# Reading a nanobody interface on a DUF2691 protein

The surface this nanobody covers is a stretch of beta strands and neighboring loops, with a mix of hydrophobic, polar and charged side chains. It belongs to the target, a DUF2691 domain-containing protein from Bacillaceae. Every structure and outcome here is computed, with no binding measurement behind it.

Target sequence: MIRGISFNIPNQYGSLLADILKPIDITKFNWHNTNEEAHIVIKRQLDKELFPETTNIMDGSALQNRITNNKYYVIFADLKAFPQGVRVHNIDTYKEFLDSECQLVLLIVDCVYTTIYCKNQEKLRLLYLNAQDNQFEDIQYITDENDERTRLSVW

Starting nanobody: QVKLEESGGGSVQAGGSLRLSCAASGHISSFNAMGWFRQVPGKEREGVARIYLVVGSTWYADSVRDRFTISQDNAKNTVYLQMNSLKLEDTAIYYCTLRGRGRRWSAGEGLVWGQGTQVTVSS

Numbering runs sequentially along each chain, without an antibody numbering scheme. Each variant is built from the incumbent, the best design so far, and compared with it. The starting nanobody cannot be placed reliably on the target.

## N32L

Does N32L, in CDR1, damage predicted binding?

Result: It doesn't; predicted binding improves, and the swap is kept. The nanobody now has a definite pose, with L32 grazing target I75, D110 and C111. Leucine may suit this partly hydrophobic spot better than a polar amide, though such light contact is only a partial explanation.

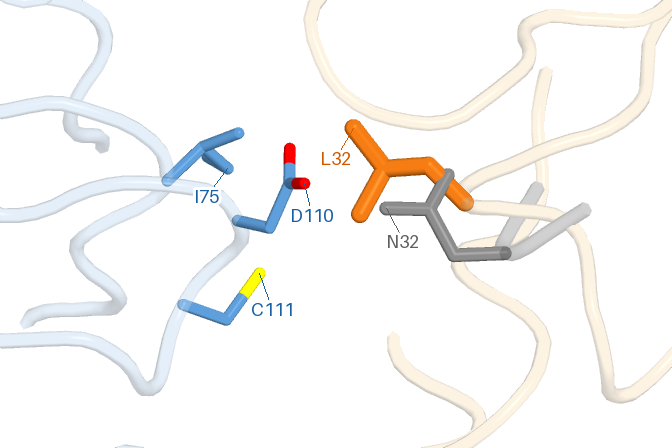
N32L beside target I75, D110 and C111, with the old side chain gray, the new one orange and target residues blue. Only one of the repeated predictions is pictured each time, with dashes for its possible hydrogen bonds; the discussion ignores those that don't recur across predictions.

## L32Y

Is L32Y a predicted upgrade?

Result: No, a large downgrade. The light contacts of L32 with target I75, D110 and C111 give way to an uncertain pose. With asparagine also faring poorly, the position seems to favor a nonpolar side chain of moderate size. L32 stays.

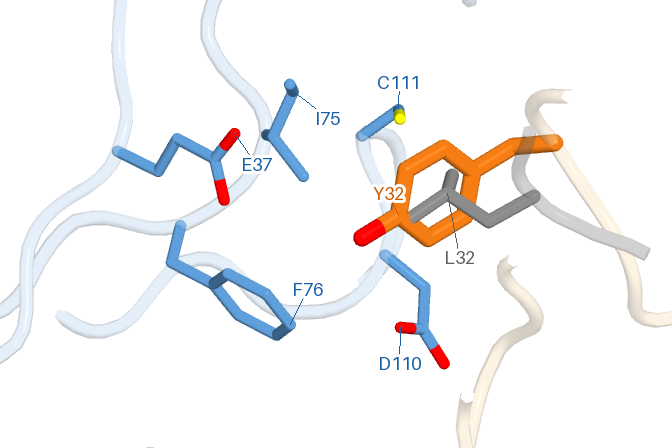
L32Y with target E37, I75, F76, D110 and C111.

## W59R

Is W59R, in CDR2, expected to enhance or reduce affinity?

Result: It is expected to reduce it sharply. Binder W59 rests against target L46, whereas the arginine variant has no dependable placement. A flexible, charged side chain is probably a poor substitute for a broad ring beside leucine, though tryptophan might also support the nanobody's own structure. W59 stays.

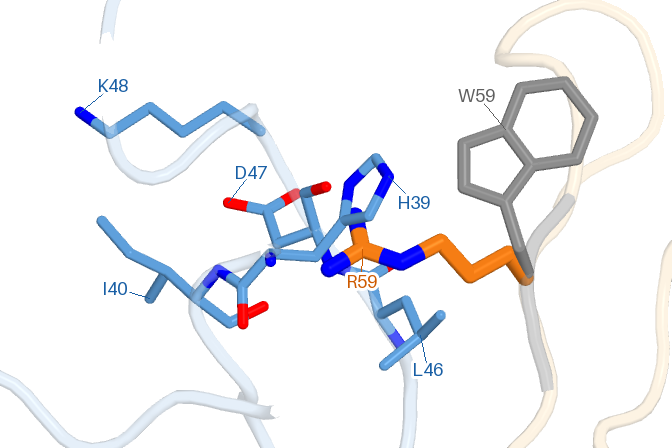
W59R, with the variant laid onto the earlier design's pose, near target H39, I40, L46, D47 and K48.

## S57L

Does S57L, in CDR2, help or harm predicted binding?

Result: It helps greatly, and this variant becomes the incumbent. Serine lies against only target L46, while leucine nestles among Y13, V41, R44, L46 and Y73. Binder V55 shifts from target Y13 to Q12, and hydrogen bonds from binder R50 to target H39 and binder Y52 to target E37 drop out. Filling a largely hydrophobic pocket apparently outweighs those losses.

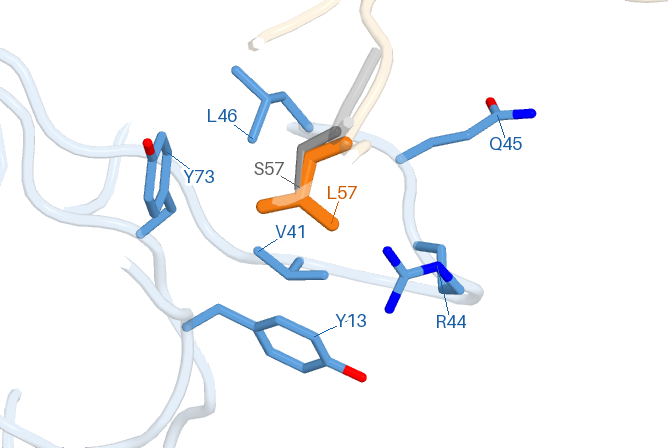
S57L among target Y13, V41, R44, Q45, L46 and Y73.

## R103I

How would R103I, in CDR3, change modelled engagement with the target?

Result: It leaves modelled engagement about the same. Arginine leans on target Y113, while isoleucine only brushes F76. Neither the positive charge nor the Y113 contact seems essential. The incumbent keeps R103.

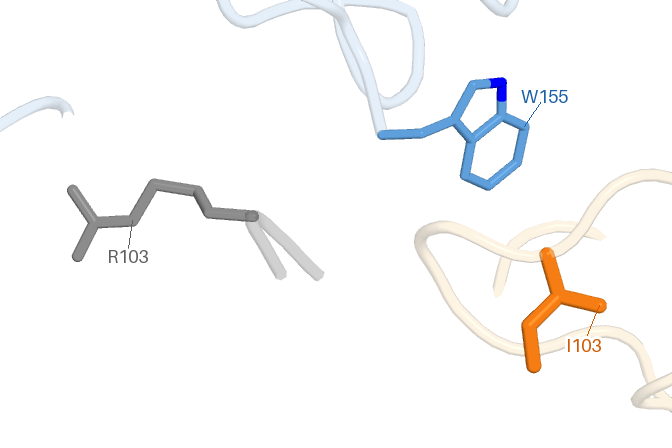
R103I, with the old binder laid onto the new pose, near target W155.

## L57F

Is the L57F variant predicted to bind less or more tightly than the incumbent?

Result: Much less tightly, by prediction. Phenylalanine retains target Y13, R44, L46 and Y73 and adds Q12, but misses V41. Binder V54 loses target N11 and binder V55 loses Q12, although binder Y52 regains its hydrogen bond to E37. The flat ring probably fits the pocket less well than branched leucine and disturbs the neighboring loop. L57 stays.

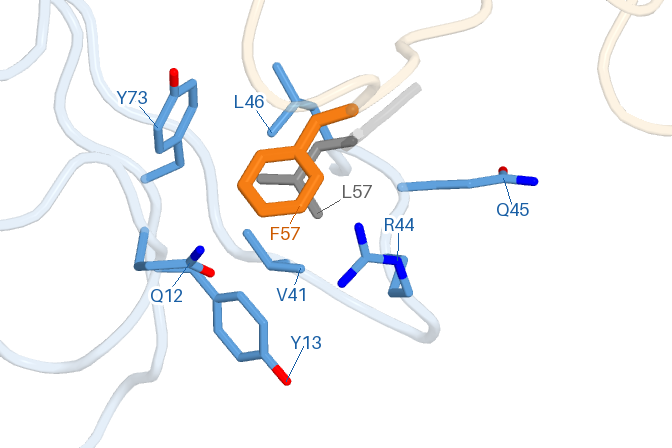
L57F among target Q12, Y13, V41, R44, Q45, L46 and Y73.

## L57F and G102Y

Does pairing L57F with the CDR3 swap G102Y damage predicted binding?

Result: It does; predicted binding suffers badly, and neither swap is kept. F57 again misses target V41, and binder V54 and V55 again lose N11 and Q12. Binder Y102 preserves glycine's backbone hydrogen bond to target D110 and adds contact with V109. Binder L32 settles against D110, while binder R50 forms a salt bridge and Y52 a hydrogen bond with target E37. These gains do not rescue the pair. Since L57F alone already fares so poorly, the effect of G102Y is unclear.

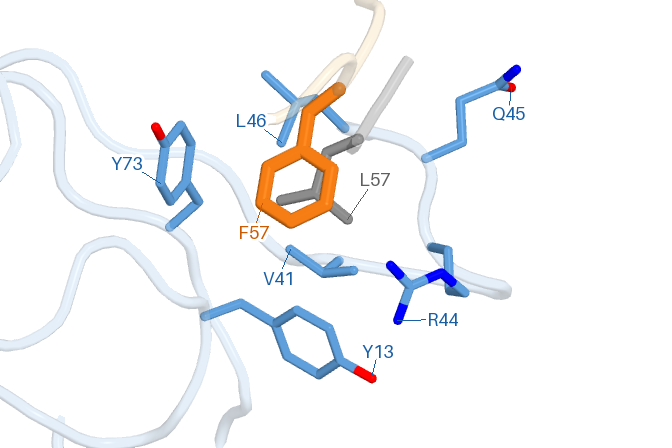
L57F in the paired variant, among target Y13, V41, R44, Q45, L46 and Y73.

## V55Y

Is V55Y, in CDR2, a predicted upgrade?

Result: No, a downgrade. Valine contacts target Q12 and Y73, and its backbone hydrogen-bonds to R44. Tyrosine lies along N11, Q12 and Y13, giving up both Y73 and that bond. Binder V54 also loses target N11 and binder L57 loses V41, though binder Y52 gains a hydrogen bond to E37. The larger ring seems to unseat the loop, and V55 stays.

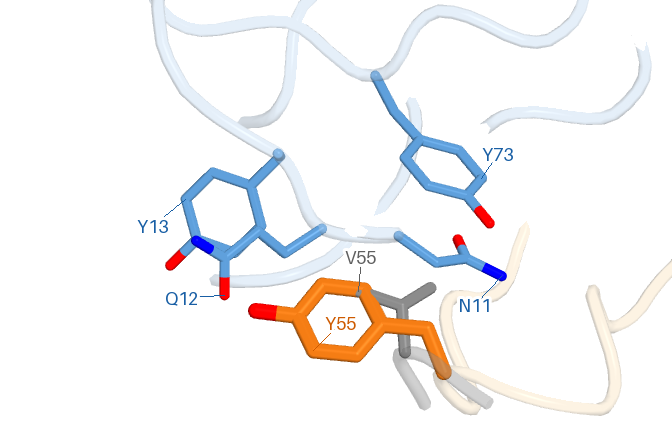
V55Y with target N11, Q12, Y13 and Y73.

## R99L and R101K

Are R99L and R101K together, both in CDR3, expected to enhance or reduce affinity?

Result: They are expected to enhance it, and both are carried forward. Binder R99 gives up a salt bridge with target E37, and L99 has no lasting target contact. K101 lies against target D110, as arginine does. Binder R104 takes over the E37 salt bridge and binder L32 settles against D110, while binder R65 loses a hydrogen bond to target Q45. CDR3 may sit more comfortably this way, but neither swap can be credited alone.

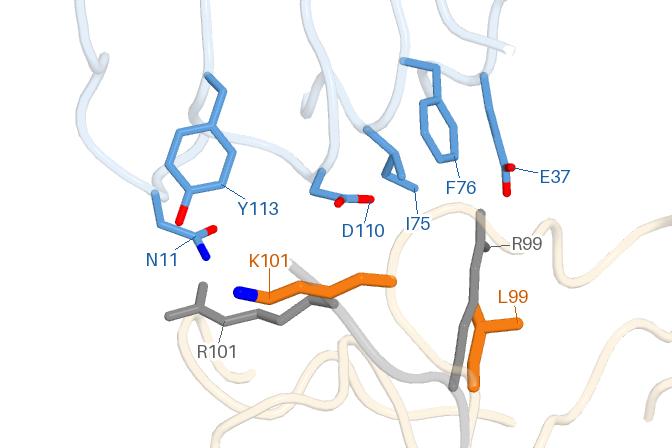
R99L and R101K with target N11, E37, I75, F76, D110 and Y113.

## Y52L

Does Y52L, in CDR2, help or harm predicted binding?

Result: Neither, really, so Y52 stays. Leucine keeps tyrosine's contacts with target L46 and Y73 but not I75. Binder L32 eases off target D110, binder W59 leaves L46, and binder R104 touches E37 without a salt bridge. In return, binder R65 hydrogen-bonds to target Q45, and the backbone of binder W105 to E37. The changes seem to balance.

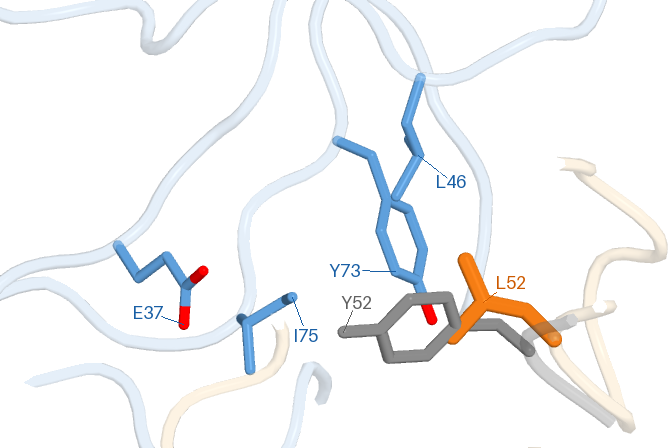
Y52L with target E37, L46, Y73 and I75.

## Y52S

How would Y52S change modelled engagement?

Result: It leaves modelled engagement essentially unchanged, and Y52 again stays. Serine loses target L46 and I75 and only skims Y73. Binder K101 loses target D110, and binder R104 its E37 salt bridge. However, binder V55 gains N11, and binder W105 meets Y73 and makes a backbone hydrogen bond to E37. Neighbors apparently compensate, so an aromatic ring seems optional here.

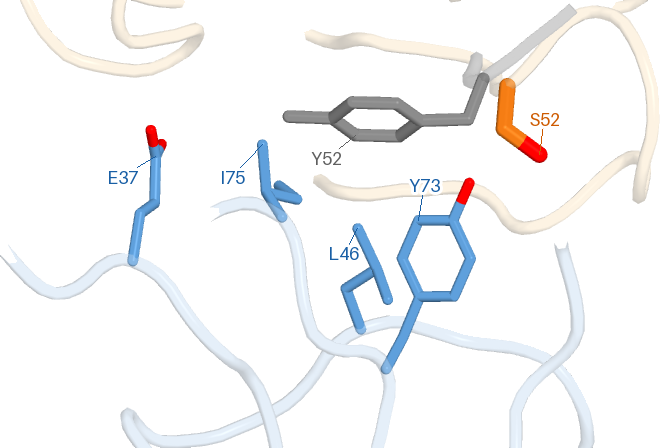
Y52S with target E37, L46, Y73 and I75.

## T58W

Is the T58W variant, altered in CDR2, predicted to bind less or more tightly?

Result: Less tightly, by prediction, so T58 stays. Both residues form backbone-to-backbone hydrogen bonds with target R44 and L46. Tryptophan adds contact with R44 and Q45, and binder G56 gains a backbone hydrogen bond to R44, while binder R104 loses its E37 salt bridge. That bridge also disappears harmlessly in the position 52 variants, so the contacts do not readily explain the decline.

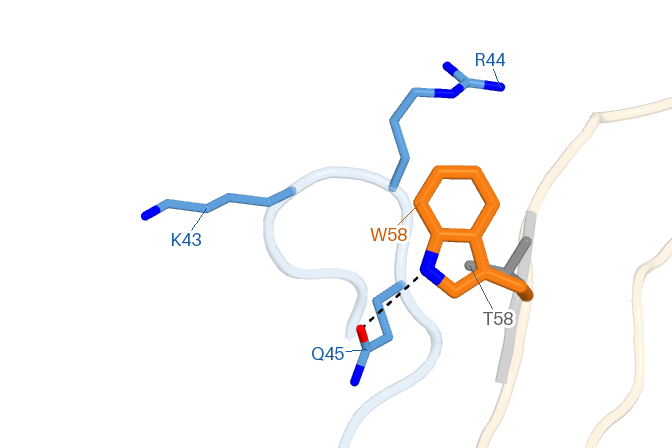
T58W beside target K43, R44 and Q45.

## R104N

Does R104N, in CDR3, damage predicted binding?

Result: It does; predicted binding suffers. Arginine hydrogen-bonds to the backbone of target E36, forms a salt bridge with E37 and lies against W155. Asparagine makes only glancing contact with E37 and W155. It probably lacks the reach and charge to serve this acidic and aromatic patch. R104 stays.

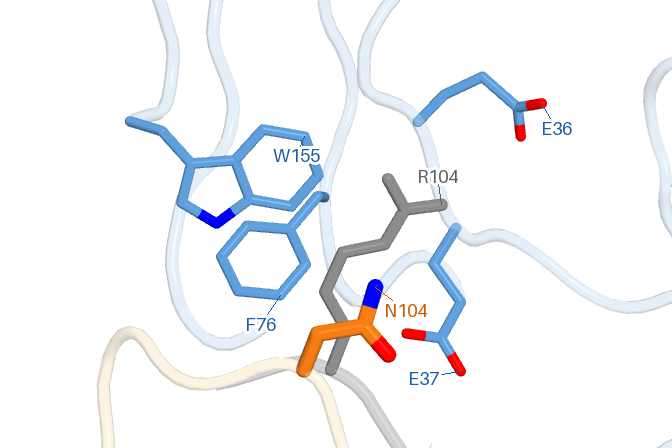
R104N with target E36, E37, F76 and W155.

## S29G and A107E

Are S29G in CDR1 and A107E in CDR3 a predicted upgrade together?

Result: No, more of a sidegrade, and neither is kept. Neither position holds a steady target contact before or after. Binder R104 loses its salt bridge with target E37, again suggesting that this bridge alone is not decisive.

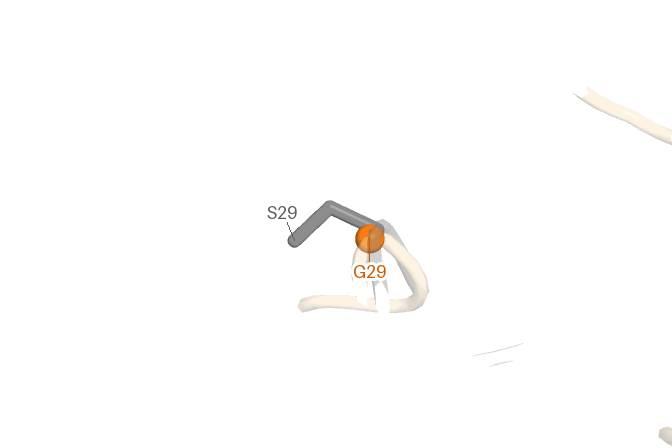
S29G, with no target residue close enough to be drawn.

## L57F with L99 and K101 in place

Is L57F expected to enhance or reduce affinity now that the incumbent carries L99 and K101?

Result: It is expected to reduce it, so L57 stays. Phenylalanine keeps target Y13, R44, L46 and Y73 but once more misses V41. Binder V54 loses target N11, binder V55 trades Q12 for N11, and binder R104 loses its E37 salt bridge. The recurring pattern suggests that shape matters in this pocket as well as hydrophobicity.

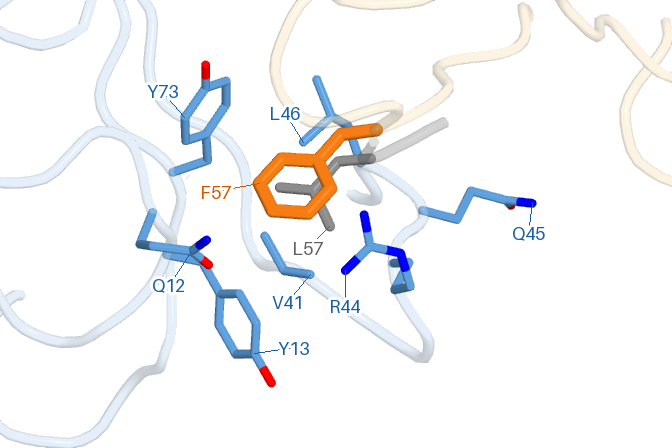
L57F among target Q12, Y13, V41, R44, Q45, L46 and Y73.

## G102V

Does G102V, in CDR3, help or harm predicted binding?

Result: It harms predicted binding, and G102 stays. Glycine's backbone hydrogen bond to target D110 becomes a faint touch, and binder R104 loses its E37 salt bridge. The earlier Y102 keeps that hydrogen bond, so there can be room for a side chain. Valine's branching close to the backbone may be the difficulty.

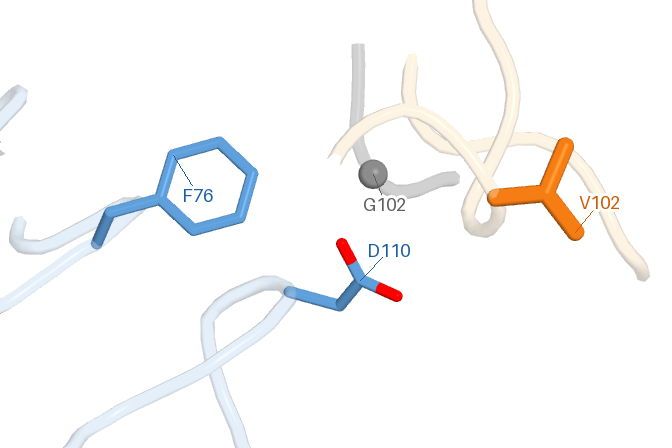
G102V with target F76 and D110.

## What this target wants from a binder

The best design carries N32L, S57L, R99L and R101K. It has a confidently modelled interface and is predicted to bind far better than the start.

Final sequence: QVKLEESGGGSVQAGGSLRLSCAASGHISSFLAMGWFRQVPGKEREGVARIYLVVGLTWYADSVRDRFTISQDNAKNTVYLQMNSLKLEDTAIYYCTLLGKGRRWSAGEGLVWGQGTQVTVSS

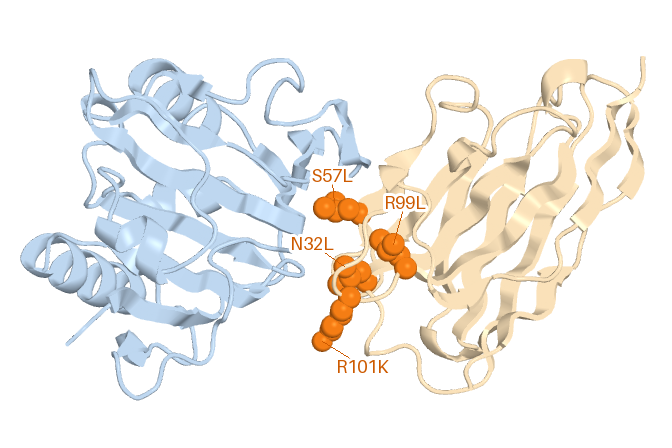
The whole final complex, with the target pale blue, the binder pale orange and side chains that differ from the start as orange spheres.

The predictions favor an interface centered on CDR2. Binder position 57 suits leucine, filling the pocket of target Y13, V41, R44, L46 and Y73. Around it, compact V55 meets target Q12 and Y73, the T58 backbone pairs with R44 and L46, and aromatic W59 covers L46. Binder R50, V54 and Y60 add contacts with target H39, N11 and Q45 respectively, though none is tested by a swap.

Near target D110, the predictions favor a medium-sized hydrophobic residue at binder position 32 and a backbone hydrogen bond from G102, with K101 alongside. L99 and K101 are supported only as a pair. Position 104 suits a long, positive arginine that reaches target E36, E37 and W155. Binder positions 52 and 103 tolerate the swaps tried.

The predictions argue against large rings at binder positions 32, 55, 57 and 58, arginine at 59, valine at 102 and asparagine at 104. Overall, they favor side chains that fit without displacing their neighbors over those that simply add bulk.